# Reading a nanobody interface, mutation by mutation

The target is a DUF2188 domain-containing protein from Bacteroidota, with a sequence that may cover just one domain: MPWYNGDYPPSYKNQPKYLRDKATEIANEVLKTTGNEGEAIATGLKQARKHFEHHPEEIPKNEK

The starting binder is a nanobody of 122 residues: EVQLVESGGGLVQPGGSLTLSCAASGSISGFNIMAWYRQAPGKKRELVAGILFLTITKYMDSVKGRFTISRDNAKNSVYLQMNSLRAEDTAVYYCAAGYSLSFLDEEAYDYWGQGTLVTVSS

Modelled complex:
């Protein structure tokens, strides 16, 4: 089931908000594509981390 | 600027196989989505197969089990292996790539190739 309106996979609860939000966005798209919740959750976090590695300027100043 | 160039199209008999290649003029590692679309005469262009990142794939129902999309970042290329070809697979095949996360929306693709013709006939 997709995670909307500020919701997120429970396994993301200890991630910084900026990372959790991006990971959830990606996870929703993977879930829509594959129907596989576990794959969506794992891919979402992995790809969100990659995103901020290449875009460190998007990290909020207080969460570095 | 990235240019995409398709190759591998041609004439093939029903039941035959072809491998389409899409070579990029630069690195493809930054693209989130890559896809193959096709357009038969008089028809709308339609998604054939898409790949999100390296492993997340989607296929139109009529090609599932017959076609395989793959992506090789080291070779800056995307491939479409087409097996068990049928007359209805006849079309111009286009490679597309983009930075969006949703490859089901045709407007999500930032780059398109010029197309390669695949003809399946006796």

The site lies on the target's helices. It offers the hydrophobic Ile26 and Val30, the polar Thr33, Thr34, Thr43, Gln47 and His51, the acidic Glu25, Glu29 and Glu39, and the basic Lys22 and Lys32.

Every structure and binding outcome here is a prediction, with no measurement behind it. Each trial mutates the best binder so far, called the baseline, in its binding loops, CDR1 to CDR3. Residues are numbered sequentially along each chain, without an antibody scheme.

## Trial 1: Phe53Ser and Leu101Arg

Phe53Ser removes a ring from CDR2, and Leu101Arg adds a positive charge to CDR3. The starting binder has no reliable placement on the target, so the old contacts are unknown. Is binding preserved in this variant?

Result: No, predicted binding is reduced, and the start remains the baseline. The variant cannot be placed either, so contacts offer no explanation.

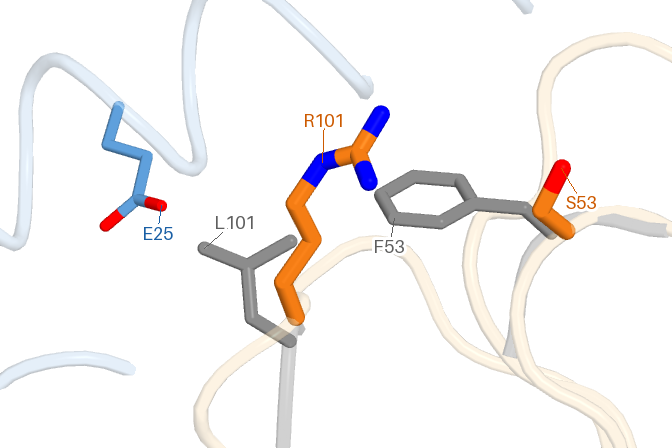
Leu101Arg and Phe53Ser near target Glu25, with the old binder laid onto the new pose, old side chains in gray, new ones in orange and the target in blue. In every panel, a dashed line is a polar contact in that particular model; the description keeps to bonds found in a majority of the models.

## Trial 2: Leu52Pro

The contacts of Leu52, in CDR2, are likewise unknown. With Leu52Pro, would you expect a stronger or weaker binder?

Result: Weaker, by prediction, and the mutation is dropped. The placement stays uncertain. Proline restricts the backbone and may distort the loop.

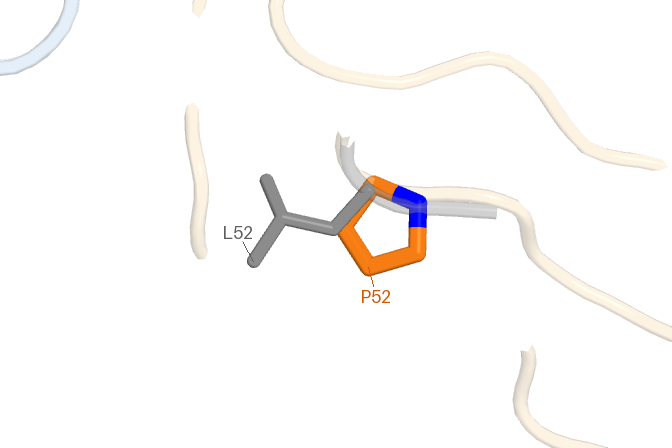
Leu52Pro, with the old binder laid onto the new pose and no target residue near enough to draw.

## Trial 3: Leu101Tyr

In CDR3, a leucine with no known partners becomes an aromatic residue tipped with a hydroxyl. How would you rate Leu101Tyr: does it help, hurt or change nothing?

Result: It helps predicted binding greatly, and this variant becomes the baseline. The binder now has a defined placement, with Tyr101 against target Glu25, Ile26 and Glu29. A broad ring probably suits the isoleucine and the carbon stems of the glutamates, while the hydroxyl tolerates their charged ends.

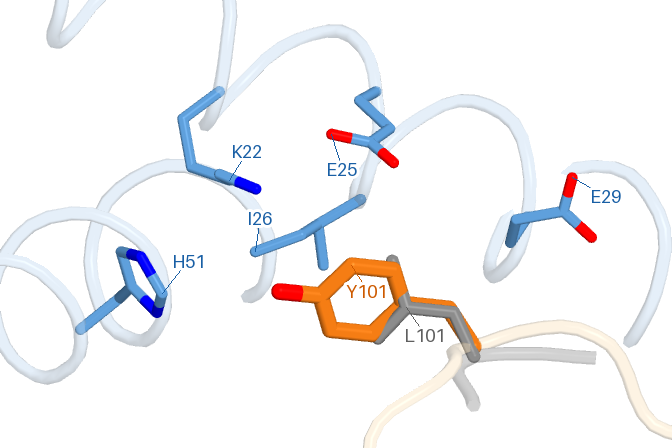
Leu101Tyr with target Lys22, Glu25, Ile26, Glu29 and His51.

## Trial 4: Tyr101Lys and Phe103Leu

In CDR3, Tyr101 covers target Glu25, Ile26 and Glu29, and Phe103 rests on target Thr33. What does removing both rings, through Tyr101Lys and Phe103Leu, do to binding?

Result: It weakens modelled binding, so the baseline stays. Lys101 keeps Ile26 and Glu29 but loses Glu25, and Leu103 only grazes Thr33. Binder Leu52 and Lys58 gain contact with target Val30 and Thr33 respectively, and binder Ser102 hydrogen-bonds to Glu29. These gains apparently fail to replace the lost packing, though the cost cannot be assigned to either mutation.

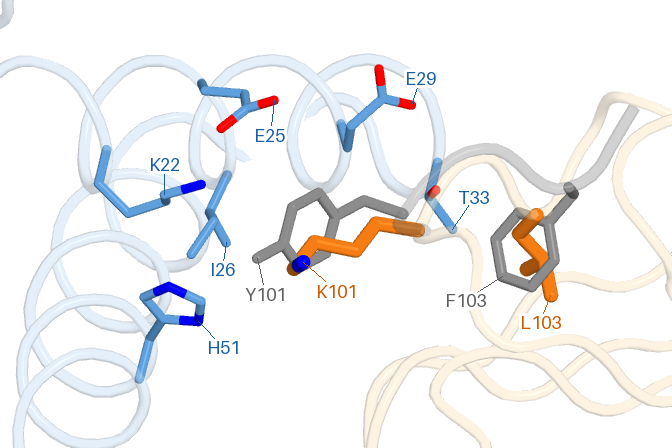
Tyr101Lys and Phe103Leu with target Glu25, Ile26, Glu29, Thr33 and their neighbours.

## Trial 5: Phe53Leu and Ser102Lys

Phe53 of CDR2 sits against target Ile26, Thr43 and Gln47, while Ser102 of CDR3 just reaches target Glu29. Do Phe53Leu and Ser102Lys tend to improve or spoil binding?

Result: They are predicted to spoil it badly, and neither is kept. Leu53 retains only Gln47. Lys102 lies against Glu29, and binder Leu52 meets target Glu29 and Val30, but Tyr101 loses Glu29. The leucine may be too small for its patch, or the lysine may crowd the tyrosine.

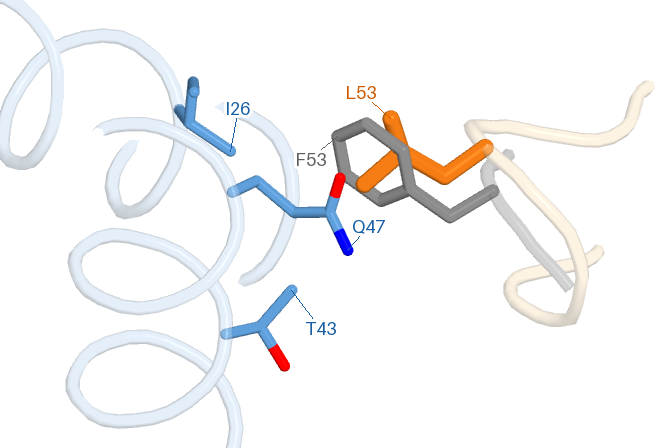
Phe53Leu with target Ile26, Thr43 and Gln47.

## Trial 6: Ser29Asp and Phe31Leu

The binder's Ser29 and Phe31, both in CDR1, make no lasting contact with the target. Ser29Asp adds a negative charge, and Phe31Leu removes a ring. Do they bring stronger binding than the baseline's?

Result: No, computed binding roughly matches the baseline, which is retained. Asp29 merely brushes target Lys50, and Leu31 finds no steady partner. Both positions seem peripheral.

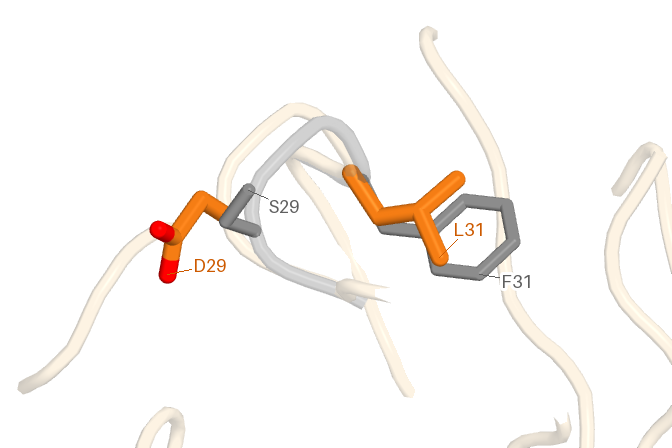
Ser29Asp and Phe31Leu, with no target residue near enough to draw.

## Trial 7: Phe53Asn and Phe103Asn

Phe53Asn and Phe103Asn put small polar amides in place of two rings, the first on target Ile26, Thr43 and Gln47 and the second on target Thr33. Is binding preserved?

Result: No, it is sharply reduced in the prediction, and the baseline stands. The binder can no longer be placed reliably. Losing hydrophobic surface from two loops at once is a plausible cause.

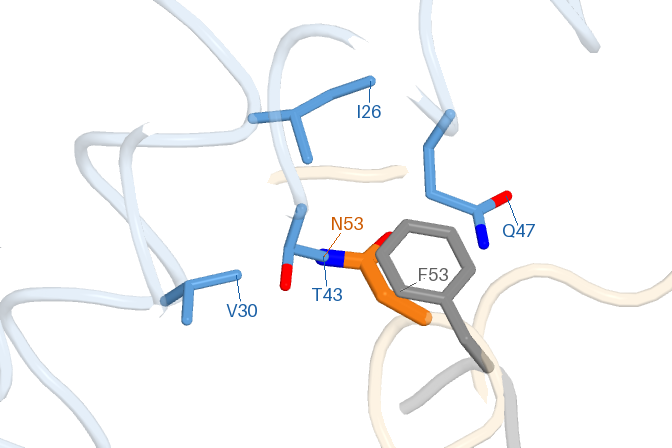
Phe53Asn, laid onto the earlier design's pose, with target Ile26, Val30, Thr43 and Gln47.

## Trial 8: Leu54Glu and Tyr99Lys

Neither Leu54 in CDR2 nor Tyr99 in CDR3 touches the target consistently. If Leu54Glu and Tyr99Lys make both positions charged, would you expect a stronger or weaker binder?

Result: Stronger, as modelled, and both mutations join Tyr101 in the baseline. Neither new side chain makes steady target contact, although Tyr101 now also reaches target Lys22. The effect may be indirect, through loop shape or charge, since contacts at the mutated positions do not explain it.

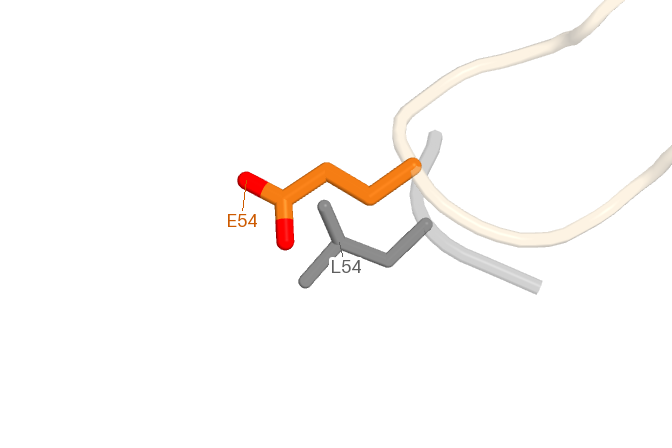
Leu54Glu, with no target residue close enough to show.

## Trial 9: Leu52Tyr and Ile56Leu

In CDR2, Leu52 lightly touches target Glu29 and Val30, and Ile56 lies on target Val30 and Thr33. Leu52Tyr adds bulk, while Ile56Leu moves a branch point. Does the pair help, hurt or change nothing?

Result: It hurts predicted binding severely and is discarded. Tyr52 and binder Lys58 settle on Thr33, and Leu56 meets target Val30 and Glu39. Binder Tyr101 gains a hydrogen bond to target His51 but loses Lys22 and Glu25. Reshaping CDR2 seems to shift the fit of CDR3 as well.

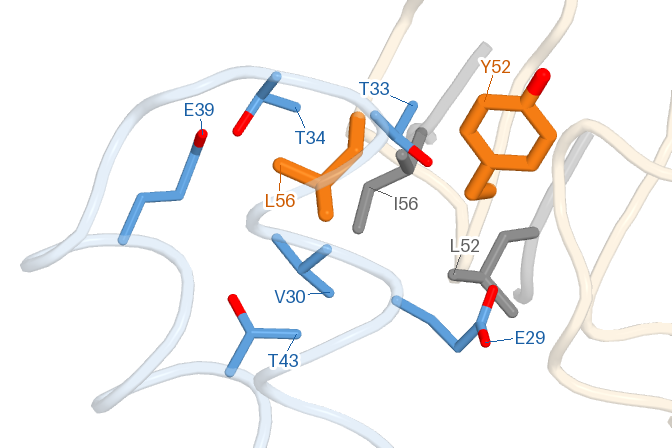
Ile56Leu and Leu52Tyr with target Glu29, Val30, Thr33, Thr34, Glu39 and Thr43.

## Trial 10: Phe53Gln and Phe103Leu

Phe53Gln puts an amide where a ring meets target Ile26, Thr43 and Gln47, and Phe103Leu shrinks the side chain on target Thr33. What do they do to binding?

Result: They greatly weaken computed binding, leaving the baseline unchanged. Gln53 touches and hydrogen-bonds to Gln47 but gives up Ile26 and Thr43. Leu103 holds Thr33 and binder Leu52 gains target Val30, while Tyr101 loses target Lys22 and Glu25. The new hydrogen bond is probably poor compensation for the lost packing.

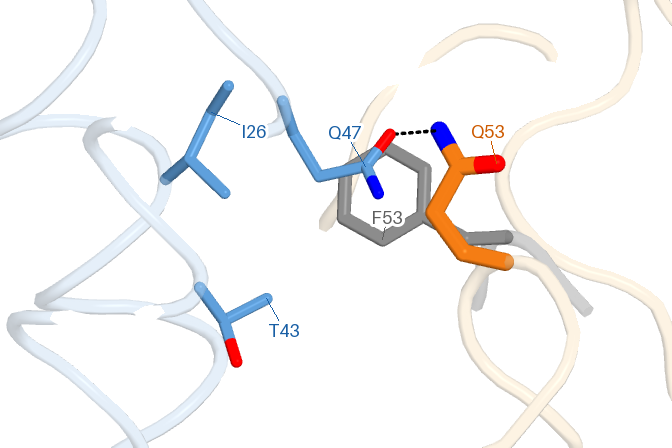
Phe53Gln with target Ile26, Thr43 and Gln47.

## Trial 11: Tyr101Phe

Binder Tyr101 spans target Lys22, Glu25, Ile26 and Glu29. Tyr101Phe removes only its hydroxyl. Would you say this tends to improve or spoil binding?

Result: It tends to spoil predicted binding, so tyrosine stays. Phe101 keeps Lys22, Glu25 and Ile26 but loses Glu29. The hydroxyl has no identified hydrogen bond, but it may extend the ring's reach and suit the polar surroundings.

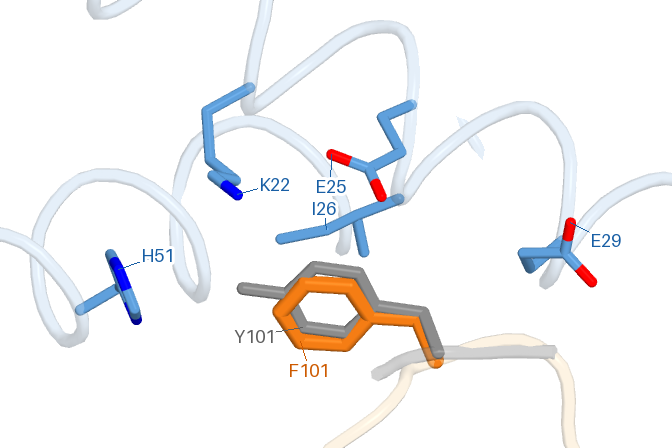
Tyr101Phe with target Lys22, Glu25, Ile26, Glu29 and His51.

## Trial 12: Tyr101Lys

Tyr101Lys, now made alone, offers a positive charge to that same patch, which includes target Glu25 and Glu29. Does it bring stronger binding than the baseline's?

Result: No, modelled binding weakens greatly, and the mutation is dropped. The binder loses its defined placement. A flexible chain apparently cannot stand in for the ring, even with a charge opposite to that of the glutamates.

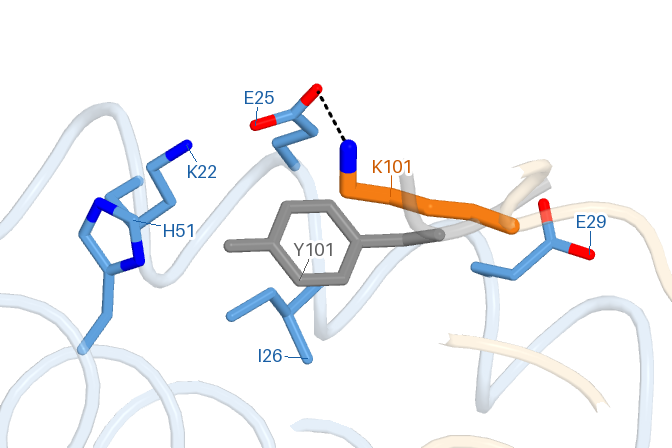
Tyr101Lys with target Lys22, Glu25, Ile26, Glu29 and His51.

## Trial 13: Ser102Leu

In the current baseline, Ser102 of CDR3 hydrogen-bonds to target Glu29. Ser102Leu makes this side chain larger and nonpolar. Is binding preserved?

Result: No, predicted binding falls steeply, and serine is kept. Leu102 presses against Glu29, but its side chain cannot donate a hydrogen bond. Covering a carboxylate while removing its polar partner is probably costly. Bulk may matter too, which would fit Lys102 in trial 5.

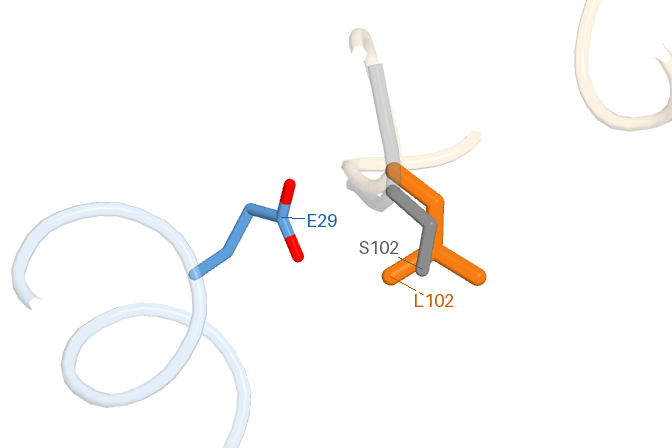
Ser102Leu with target Glu29.

## Trial 14: Phe53His and Ser102Lys

Phe53His puts a smaller, polar ring at the contact with target Ile26, Thr43 and Gln47. Ser102Lys replaces the serine bonded to target Glu29. Would you expect a stronger or weaker binder?

Result: Far weaker, by prediction, so the baseline holds. No dependable placement emerges. Either mutation could be responsible, since one alters a hydrophobic contact and the other a close polar one.

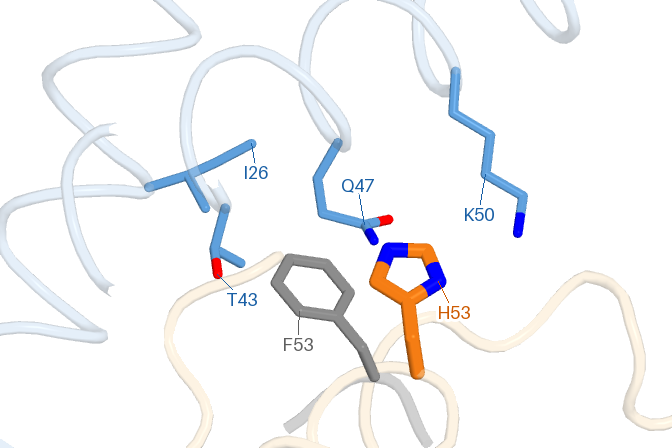
Phe53His with target Ile26, Thr43, Gln47 and Lys50.

## Trial 15: Phe53Asn and Thr57Lys

Within CDR2, Phe53Asn takes the ring off target Ile26, Thr43 and Gln47, and Thr57Lys lengthens a residue that skims target Thr33. Would you rate the pair helpful, harmful or neutral?

Result: Very harmful to computed binding, and neither is carried forward. The variant has no settled placement. Loss of the ring would fit the earlier trials, but the lysine may contribute.

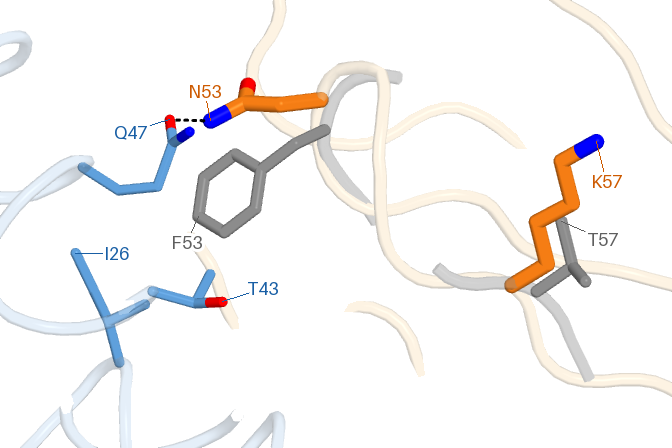
Phe53Asn and Thr57Lys with target Ile26, Thr43 and Gln47.

## Trial 16: Phe53Ser and Lys58Thr

Phe53Ser leaves a small hydroxyl side chain facing that same patch. Lys58Thr removes a charge from a CDR2 residue in faint contact with target Thr33. What happens to binding?

Result: It is predicted to weaken greatly, and the baseline remains. The binder's position is again unresolved. Serine is probably too small to cover the phenylalanine's patch, though the two effects cannot be separated.

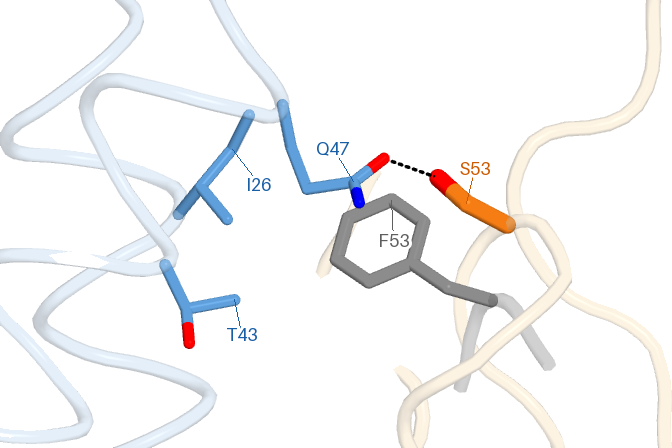
Phe53Ser with target Ile26, Thr43 and Gln47.

## Trial 17: Phe103Val and Glu106Pro

In CDR3, Phe103 rests on target Thr33, while Glu106 has no regular target partner. Phe103Val trims the first, and Glu106Pro stiffens the backbone and removes a charge. Do they bring stronger binding than the baseline's?

Result: Yes, stronger binding is predicted, and both enter the baseline. Val103 still meets Thr33, while binder Leu52 settles on target Val30 and binder Ile56 gains target Thr43. The smaller side chain or the stiffer loop may let CDR2 sit closer, but the credit belongs to the pair.

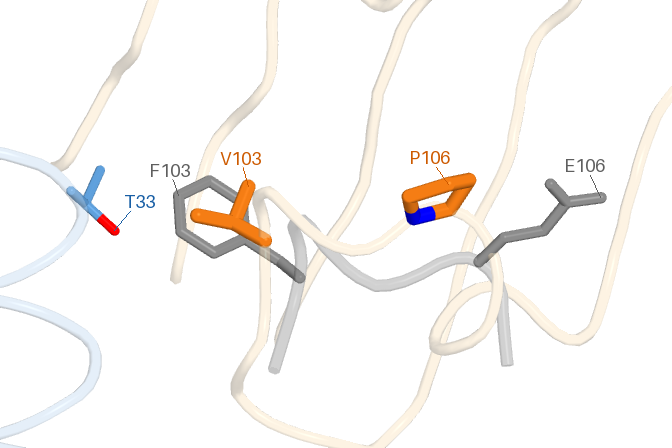
Phe103Val and Glu106Pro with target Thr33.

## Trial 18: Tyr101Glu

Tyr101Glu puts an acid where the ring lies across target Lys22, Glu25, Ile26 and Glu29. Does it tend to improve or spoil binding?

Result: It tends to spoil modelled binding and is not kept. Glu101 forms a salt bridge with Lys22 and still touches Ile26 and Glu29, but its charge sits close to Glu25. That repulsion and the missing ring probably outweigh the salt bridge.

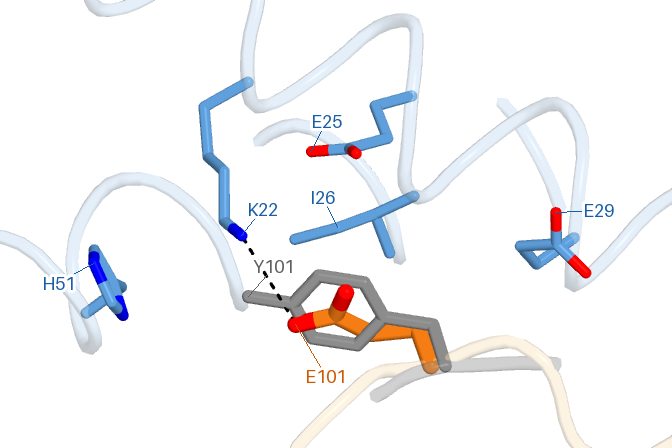
Tyr101Glu with target Lys22, Glu25, Ile26, Glu29 and His51.

## What the target wants from a binder

The best design overall comes from trial 17 and carries Leu54Glu, Tyr99Lys, Leu101Tyr, Phe103Val and Glu106Pro. Its interface is modelled with confidence, and it is predicted to bind far better than the start.

Final sequence: EVQLVESGGGLVQPGGSLTLSCAASGSISGFNIMAWYRQAPGKKRELVAGILFETITKYMDSVKGRFTISRDNAKNSVYLQMNSLRAEDTAVYYCAAGKSYSVLDPEAYDYWGQGTLVTVSS

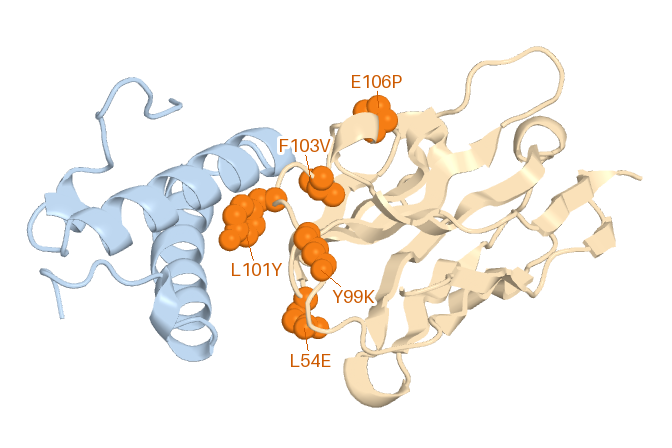
The final complex, with the target in pale blue, the binder in pale orange and side chains that differ from the start as orange spheres.

In CDR3, the predictions favor tyrosine at position 101, lying across target Lys22, Glu25, Ile26 and Glu29. Leucine, phenylalanine, lysine and glutamate all fare worse, suggesting a need for both the ring and its polar tip. Position 102 favors a small hydrogen-bond donor, serine, facing target Glu29. At 103, valine suffices to cover target Thr33, at least alongside Pro106.

In CDR2, the predictions favor a hydrophobic surface: Leu52 on target Val30, Phe53 on target Ile26, Thr43 and Gln47, and Ile56 on target Val30, Thr33 and Thr43. Every variant lacking Phe53 fares worse, although each carries a second mutation.

They argue against smaller or polar side chains at binder position 53, proline at 52, Tyr52 paired with Leu56, bulk at 102 and charge at 101. On this surface, variants that gain a hydrogen bond or salt bridge while giving up aromatic packing at 53 or 101 are predicted to bind more weakly.